The target was a bacterial phosphoribosyltransferase domain-containing protein.

Target sequence: MDNLPRPTVRIVSFVNYPTRPPWRKGDLDAIKFVRTVKGRSLGECARPRQLGKLCGLDTKNGGQALEWFARLAALVLSKLRRPLVLVPIPSSDCRIESHMAPHTLRLAQAVATHMKNAVVSDVLRWKQPMRPTHEGGTRDARKLYDELVLIGDLPERTVILIDDVFTTGGHILAAAAKISTAGGHCCDALCVARTVWRPQESRFSITQEMVSHVLTQFPRCPPFENRDGWGSHDF

Starting minibinder sequence: SRETSSISFDLDGNTLTVTVTVGGKKVKRKYDVSDFIDDDDDDEDDNEFILKDIIIFFSLIVLTNFSSLNFLELS

Here is the predicted structure of the unmutated complex.
């Protein structure tokens, strides 16, 4: 029987992430912020010292960006007024056998430190190595669901999924379906950023949207032209 | 068929425009943010990160003072 659950998930994101050229001068702020929150090195950026100078990042590498995300996310989640469990979406290299925690665990833990009634459960893993989405990995929620495994129990709390960047929501939908199949309640997710395929007027926009399996009509970003140095190196 | 709620930030000089969108209806508020802008010898390229601190502060104001916002509210 192929009666798989088809969840609809309410996703909140905080940054419009323009991963494809052409980039306007200000689009690099969003890119740098997202990379900083993910814990990636800023040494590949053209202006790492200037990045830290105005936003206080020069003494705390990725720590201040992570803390600002965590405070905003906790503020948004406080509207639910109920016991929560924050479940990080595993990064592509987080298999069942992996001893490495996903970087999204750092996101979930940081959010939880600003909340009175939230716990973190790092219980999702991949059956096999997954190709990162920005390197052509699948966005098909059904294929992702088949590869995703719940390796531990969840407390009887409302589940909030935590991820860094979503494009079509395939990973979030797959995780929500896996949790629902296990008897959990998972209708909400928070992401640092959403990928946008067209330039946006606002880089920083706290946006709530409903995502379902039919939302996969968002195309992959088109191949980019190497016009600005930032995008050609990392995306 | 999809519910959309957003808080968007647009800085023009010393004026921050905050747009709250709920169910297609928009409400705008303008704030003087000169207190957040460092008037020391700033690099033009560094101004883009000042907006992060402004957004966090005004997100707190909006989320605490607008009871009609429905981010994750259960009904």
């Amino acid at each position: 029987m192929d009666n798989l659950p088809r969840p609809t998930v309410r996703i909140v994101s905080f940054v419009n992430y323009p991963t494809r050229p052409p980039w306007r001068k200000g689009d690099l702020d969003a890119i740098k912020f997202v990379r900083t929150v993910k814990g990636r090195s800023l040494g590949e950026c053209a202006r790492p010292r200037q990045l830290g100078k105005l936003c206080g990042l020069d003494t705390k590498n990725g720590g201040q960006a992570l803390e600002w995300f965590a405070r905003l996310a906790a503020l948004v989640l406080s509207k639910l007024r109920r016991p929560l469990v924050l479940v990080p979406i595993p990064s592509s290299d987080c298999r069942i056998e992996s001893h490495m925690a996903p970087h999204t665990l750092r996101l979930a833990q940081a959010v939880a430190t600003h909340m009175k009634n939230a716990v973190v459960s790092d219980v999702l893993r991949w059956k096999q190595p997954m190709r990162p989405t920005h390197e052509g990995g699948t966005r098909d929620a059904r294929k992702l669901y088949d590869e995703l495994v719940l390796i531990g129990d969840l407390p009887e709390r409302t589940v909030i999924l935590i991820d860094d960047v979503f494009t079509t929501g395939g990973h979030i939908l797959a995780a929500a379906a896996k949790i629902s199949t296990a008897g959990g309640h998972c209708c909400d997710a928070l992401c640092v950023a959403r990928t946008v395929w067209r330039p946006q007027e606002s880089r920083f926009s706290i946006t709530q949207e409903m995502v379902s399996h039919v939302l996969t009509q968002f195309p992959r970003c088109p191949p980019f032209e190497n016009r600005d140095g930032w995008g050609s190196h990392d995306f | 068929s999809r519910e959309t709620s957003s808080i968007s930030f647009d800085l023009d000089g010393n004026t921050l425009t905050v747009t709250v969108t709920v169910g297609g209806k928009k409400v705008k508020r303008k704030y003087d943010v000169s207190d957040f802008i460092d008037d020391d010898d700033d690099d033009e390229d560094d101004n883009e990160f000042i907006l992060k601190d402004i957004i966090i502060f005004f997100s707190l104001i909006v989320l605490t003072n607008f009871s009609s916002l429905n981010f994750l509210e259960l009904s």

All structures and binding effects here were model predictions, and experiments might show something different.

The first mutant carried E3I, in the binder's first strand, where Glu3 had only grazed the target's Gln208, Glu209 and Met210. The predicted effect on binding, judged against the starting design, was a large improvement. Ile3 lay against the target's Thr207 and Glu209, and the binder shifted its pose. Its Ser1 formed a hydrogen bond to Glu209, while its Arg2 and Thr4 paired backbone to backbone with Met210 and Gln208. Replacing an acid near Glu209 with a β-branched, strand-favoring residue probably helped the two strands pair over a longer stretch. This mutant became the incumbent, the design on which further substitutions were made.

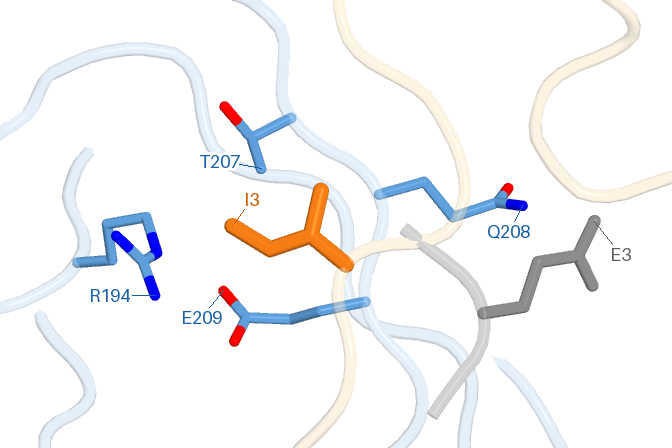
E3I near the target's Arg194, Thr207, Gln208 and Glu209, with the old binder laid onto the new pose, the old side chain gray, the new one orange and target residues blue. These views use one predicted model apiece and draw its polar contacts as dashes; the text counts only contacts that most of the models share.

K52L altered the binder's helix, where Lys52 had rested against the target's Phe33, Trp68 and Phe204 and made a backbone hydrogen bond to Trp68. Probably, the substitution left the binder holding the target more tightly. Leu52 kept the same partners, so the predicted gain seemed to come from chemistry: leucine could sit among aromatic rings without the cost of taking a charged group out of water. K52L was carried forward.

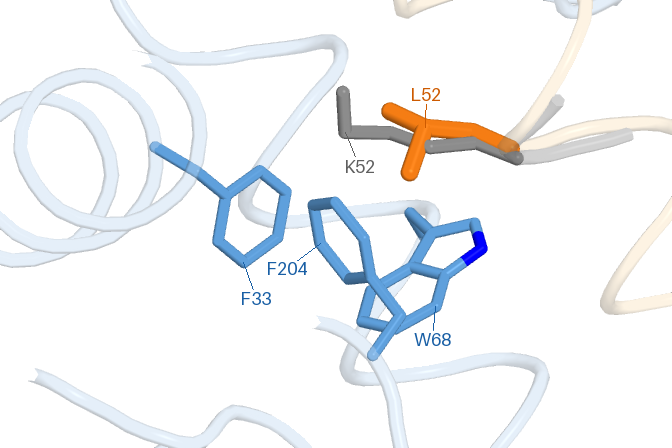
K52L beside the target's Phe33, Trp68 and Phe204.

One helical turn along, I56T replaced an isoleucine that had touched the target's Trp68 and Arg71. Introduced into the incumbent, it produced a loss in predicted binding. Thr56 hydrogen-bonded to Trp68 and met the target's Leu72, but no longer lay against Arg71. The polar bond apparently did not repay the hydrophobic surface given up, and Ile56 was retained.

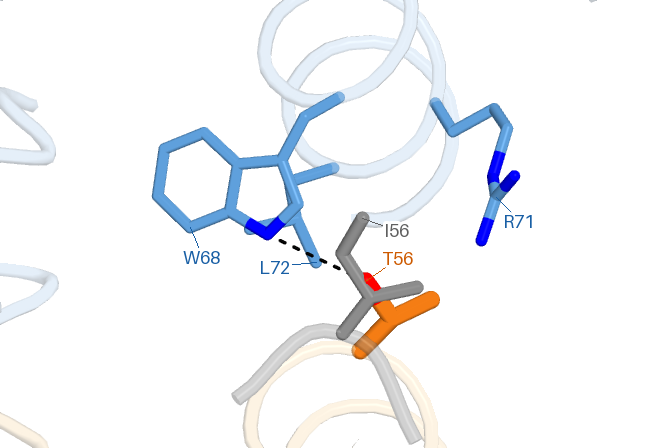
I56T with the target's Trp68, Arg71 and Leu72.

S5K returned to the binder's first strand, where Ser5 had paired through its backbone with the target's Gln208. With the substitution in place, computed binding stayed about level. Lys5 preserved the pairing and also leaned on Gln208. A bond between backbones can tolerate different side chains, which probably explained the indifference. The incumbent was unchanged.

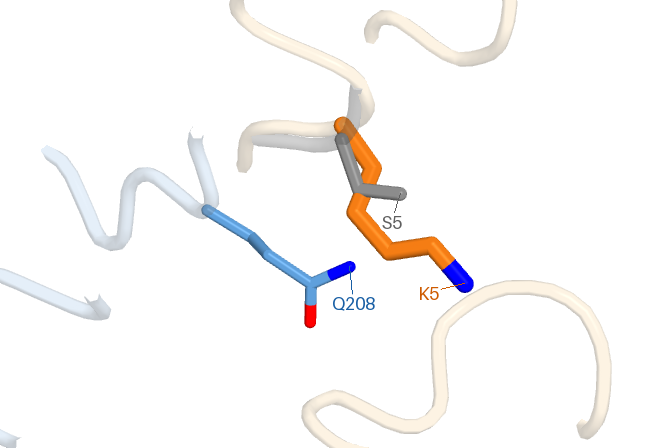
S5K next to the target's Gln208.

The next mutant was T4D/S8G/E73A. In the binder's first strand, Thr4 had hydrogen-bonded to the target's Gln208 and Ser8 to its Ser205; in the tail loop, Glu73 had brushed the target's Arg10 and Leu80. Under these substitutions, predicted affinity held roughly steady. Asp4 still bonded to Gln208, and Ala73 made a backbone hydrogen bond to Arg10. Gly8 gave up the bond to Ser205, while the binder's Asp10 gained one to the target's Ser202. Gains and losses may have canceled, and the mutant was not adopted.

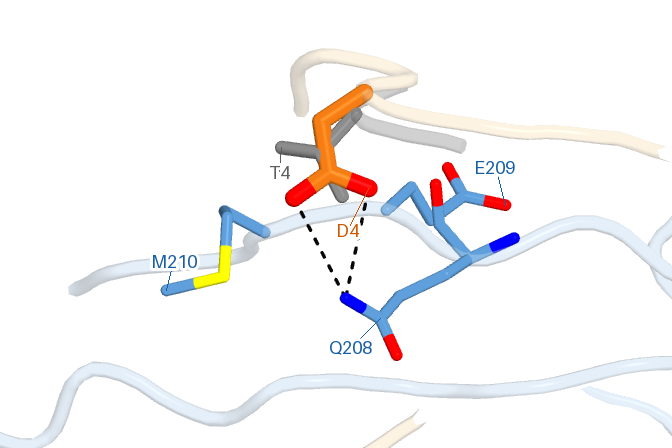
T4D alongside the target's Gln208, Glu209 and Met210.

I55V shortened a helix residue of the binder that had contacted the target's Trp68 and Phe204. The mutant's predicted binding was diminished. Val55 still reached Trp68 but lost Phe204. Valine is just one carbon smaller than isoleucine, so the result suggested that this aromatic patch needed to be closely filled. Ile55 stayed.

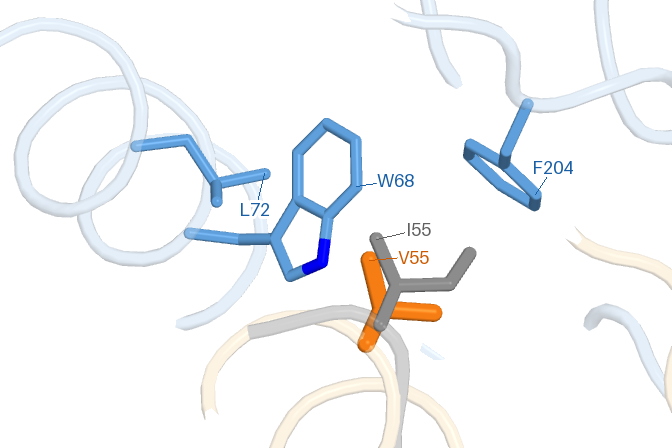
I55V with the target's Trp68, Leu72 and Phe204.

I3L/L72F changed both ends of the binder. Ile3 had lain against the target's Thr207. The binder's Leu72, in the tail, had nestled among the target's Arg10, Val12, Leu80 and Asp188, with a backbone hydrogen bond to Gln208. The computed effect on binding, judged against the incumbent, was a large reduction. Leu3 lost Thr207, and the binder's Thr4 lost a hydrogen bond to the Gln208 backbone. Phe72 remained well surrounded, adding the target's Val76 and Leu77 and exchanging its packing against Arg10 for a backbone bond. Loss of β-branching in the strand or crowding by the ring could have been responsible, but the mutant did not separate them. It was discarded.

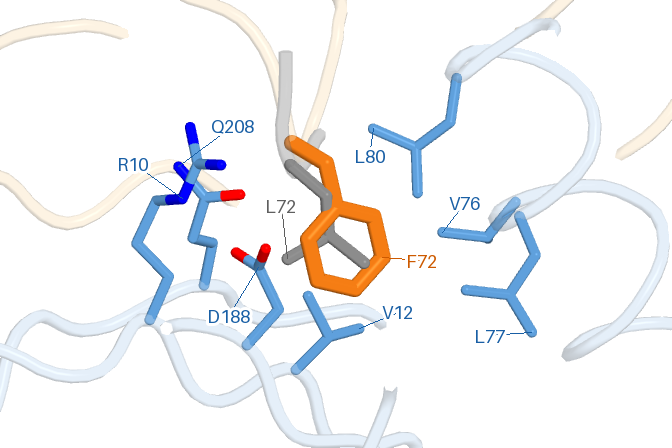
L72F amid the target's Arg10, Val12, Val76, Leu77, Leu80, Asp188 and Gln208.

In R2K/E48H/F49E, the strand residue Arg2 had paired with the backbone of the target's Met210. In the binder's helix, Glu48 had formed a salt bridge with the target's Lys32 while lying near the like-charged Asp29, and Phe49 had skimmed the target's Gln64. Together, the substitutions probably left the binder holding the target less tightly. The pose shifted, Lys2 kept the backbone pairing, and Glu49 settled against Gln64. His48 removed both the repulsion and the salt bridge. Losing that bridge or the phenyl ring may have outweighed the relief, though neither was tested alone. The incumbent stood.

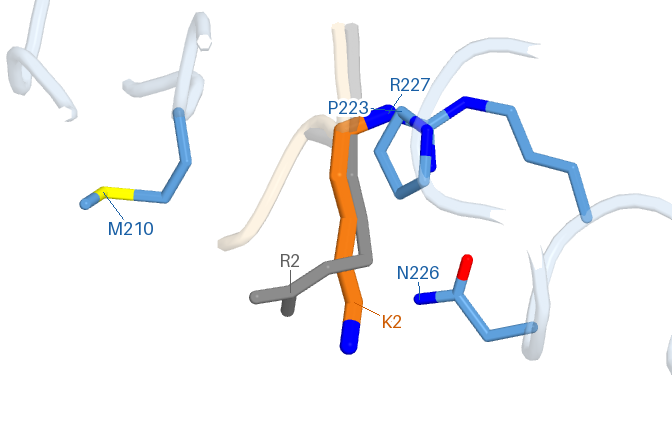
R2K near the target's Met210, Pro223, Asn226 and Arg227.

S59G removed the side chain of a binder helix residue that had only lightly touched the target's Leu72, Leu75 and Ile206. Made in the incumbent, it produced a loss in modelled binding. Gly59 had no lasting contact with the target. So little contact was forfeited that it hardly explained the result; glycine's tendency to destabilize helices was a plausible cause. Ser59 was kept.

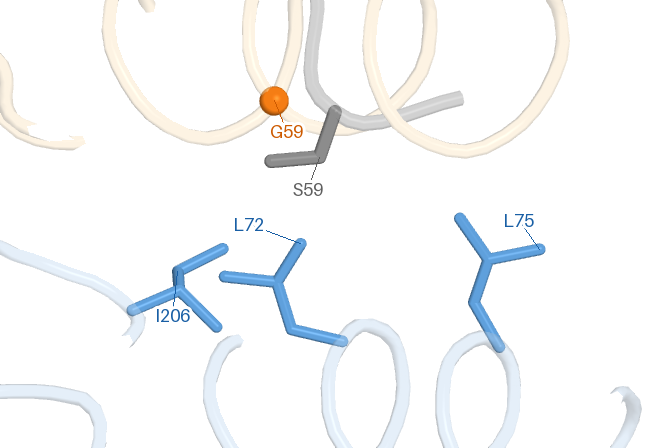
S59G facing the target's Leu72, Leu75 and Ile206.

L72V was a single substitution at the binder's tail leucine, which had occupied the site formed by the target's Arg10, Val12, Leu80 and Asp188. With valine in place, predicted binding fell. Val72 made only glancing contact with Arg10 and Leu80, and the backbone bond to the target's Gln208 disappeared. The shorter side chain probably could not reach far enough in to anchor the tail, and it was not adopted.

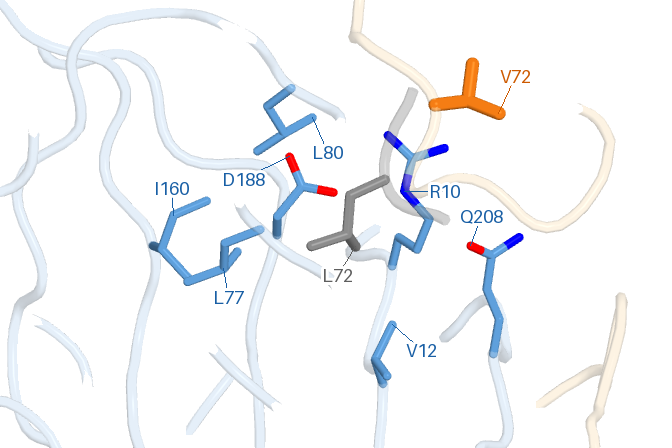
L72V with the target's Arg10, Val12, Leu77, Leu80, Ile160, Asp188 and Gln208.

I7Y/D10H/I55A involved both the binder's first strand and its helix. Ile7 had lain against the target's Ile206 and made backbone bonds to it and to Ser205. Asp10 had been at the fringe of the target's Glu201 and Ser202, and Ile55 had met its Trp68 and Phe204. Under these substitutions, computed affinity went down sharply. The pose shifted, Tyr7 retained only the backbone pairing with Ile206, and neither His10 nor Ala55 held a stable contact. The binder's Leu51 also parted from Phe204. Given the valine result, cutting position 55 back further probably contributed, although its share was unknown. All three were dropped.

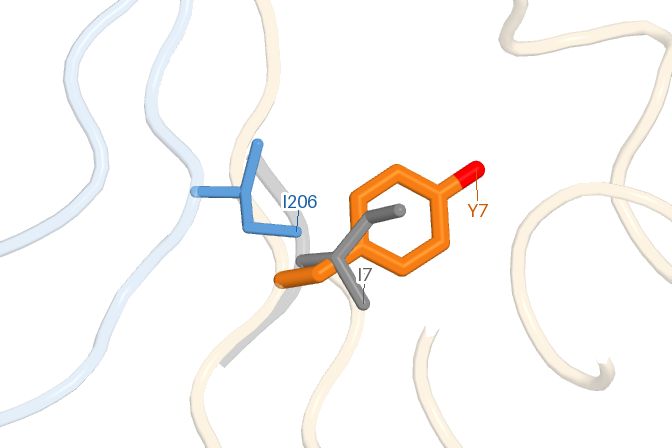
I7Y beside the target's Ile206.

L72R placed a long, charged side chain where the binder's leucine had fitted against the target's Arg10, Val12, Leu80 and Asp188. In this mutant, predicted binding was diminished. Arg72 merely skirted the target's Arg10, Lys79 and Leu80, forming no salt bridge with Asp188 and losing the backbone bond to Gln208. A positive charge was presumably unwelcome in a partly hydrophobic site bordered by basic residues. Taken with valine, this suggested that the site needed both reach and nonpolar character, and leucine remained.

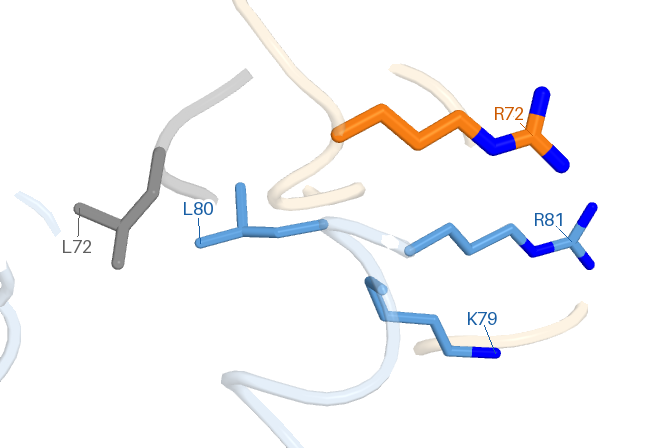
L72R near the target's Lys79, Leu80 and Arg81, with the old binder laid onto the new pose.

S5K/S8G/D53E combined two strand substitutions seen earlier with one in the helix. The binder's Ser5 had paired with the target's Gln208, Ser8 had hydrogen-bonded to its Ser205, and Asp53 had touched its Leu54. The predicted effect on binding, relative to the incumbent, was an improvement. Glu53, longer than aspartate, formed a salt bridge with the target's Arg71. Lys5 kept the pairing and lay against Gln208, while Gly8 lost the Ser205 bond. Nearby, the binder's Asp10 again bonded to the target's Ser202, and its Lys26 formed a salt bridge with the target's Glu201. Because S5K and S8G had each appeared in a neutral mutant, D53E was an appealing explanation, but it was never isolated. All three entered the new incumbent.

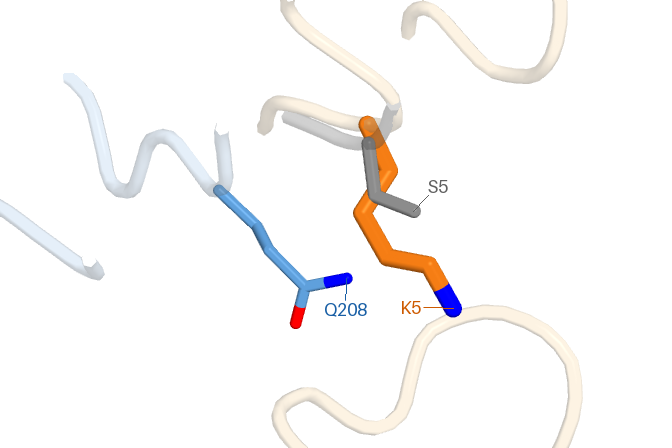
S5K against the target's Gln208.

S68G changed a binder loop residue that had made no persistent contact with the target. The substitution probably left binding about as tight as before. Gly68 was likewise out of contact, and although the binder's Asn70 drew away from the target's Lys79, the added flexibility seemed to matter little. The incumbent kept its serine.

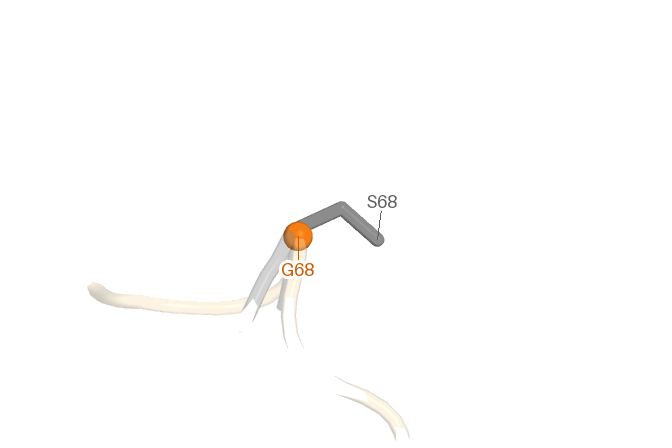
S68G, with no target residue close enough to be drawn.

In L51F/S67P, the binder's helix residue Leu51 had rested against the target's Phe204, whereas Ser67, in the loop after the helix, had stayed clear of the target. Introduced into the incumbent, the pair produced a gain in predicted binding. Phe51 kept the contact with Phe204, now between aromatic side chains, and Pro67 remained off the interface. The binder's Thr64 gained a hydrogen bond to the target's Lys79, while its Leu63 left the target's Leu75. Better aromatic packing, a loop stiffened by proline, or both could have accounted for the gain. Both substitutions were carried forward.

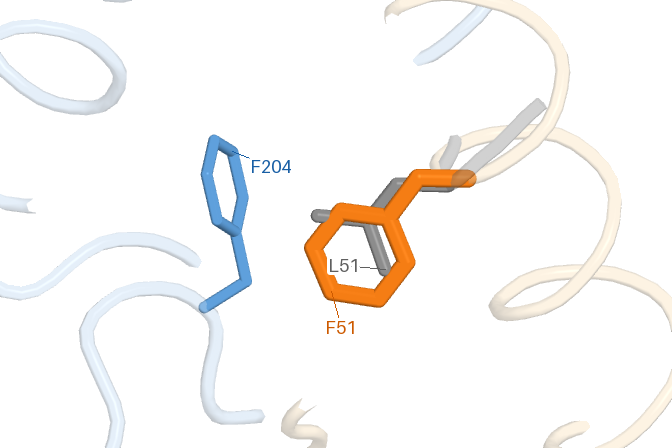
L51F next to the target's Phe204.

G8Q/K26Q/F49H altered two of the binder's strands and its helix. Gly8 had lain loosely by the target's Ser202, Phe204 and Ser205, Lys26 had formed a salt bridge with its Glu201, and Phe49 had come to cover its Leu57, Asn61 and Gln64. With these substitutions in place, modelled binding fell steeply. Gln8 touched Ser202, but the binder's Asp10 lost its hydrogen bond there. Gln26 left Glu201, and the binder's Lys28 lost its own bridge to that residue. His49 hydrogen-bonded to Gln64 but no longer covered Leu57 or Asn61. Charge pairing and hydrophobic contact had been lost together, and either might have dominated. The mutant was set aside.

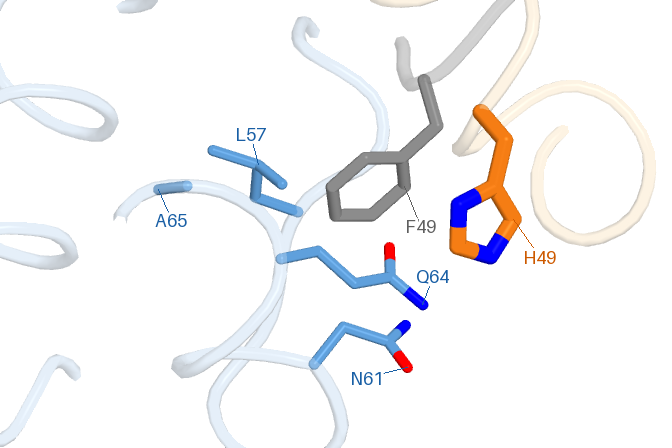
F49H with the target's Leu57, Asn61, Gln64 and Ala65.

R29E/L60E put acids at the binder's Arg29, a third-strand residue with no stable target contact, and Leu60, a helix residue that had touched the target's Leu75. Under these substitutions, predicted affinity held about steady. Glu29 stayed off the interface, Glu60 still lay against Leu75, and the binder's Leu63 regained contact with it. Glutamate's methylene groups may have supplied enough nonpolar surface while its charge remained in water. The incumbent was retained.

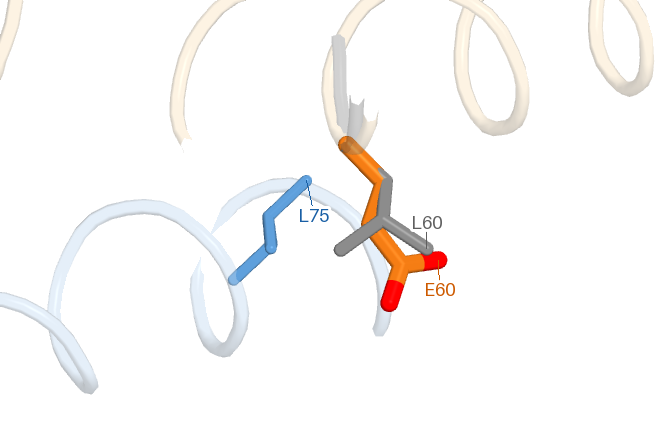
L60E beside the target's Leu75.

The best design overall was therefore the one that emerged from L51F/S67P. It carried E3I/S5K/S8G/L51F/K52L/D53E/S67P, had a confidently modelled interface, and was predicted to bind far better than the starting design.

Final sequence: SRITKSIGFDLDGNTLTVTVTVGGKKVKRKYDVSDFIDDDDDDEDDNEFIFLEIIIFFSLIVLTNFPSLNFLELS

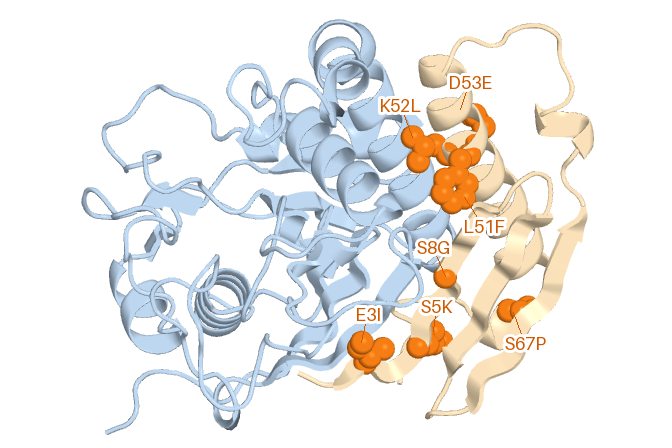
The whole final complex, with the target pale blue, the binder pale orange and the side chains that differ from the start shown as orange spheres.

Against this target, the predictions favored a binder strand paired with the backbone from Phe204 to Met210. Isoleucine at binder position 3, against the target's Thr207 and Glu209, gave the largest predicted gain, whereas position 5 accepted serine or lysine. On the binder's helix, they favored substantial hydrophobic side chains over the target's Phe33, Trp68 and Phe204: leucine at 52, isoleucine at 55 and 56, and possibly phenylalanine at 51. In the tail, they favored leucine at 72 for the site around the target's Arg10, Val12, Leu80 and Asp188.

Evidence for the surrounding contacts came only from combined substitutions. It leaned toward the binder's Phe49 over the target's Leu57, and toward complementary charges, with the binder's Glu48 and Glu53 meeting the target's Lys32 and Arg71, and its Lys26 and Lys28 meeting Glu201. Binder positions 29, 60 and 68 appeared tolerant. The predictions argued against smaller or more polar side chains at the aromatic patch, glycine at helix position 59, and a short or positively charged residue at 72.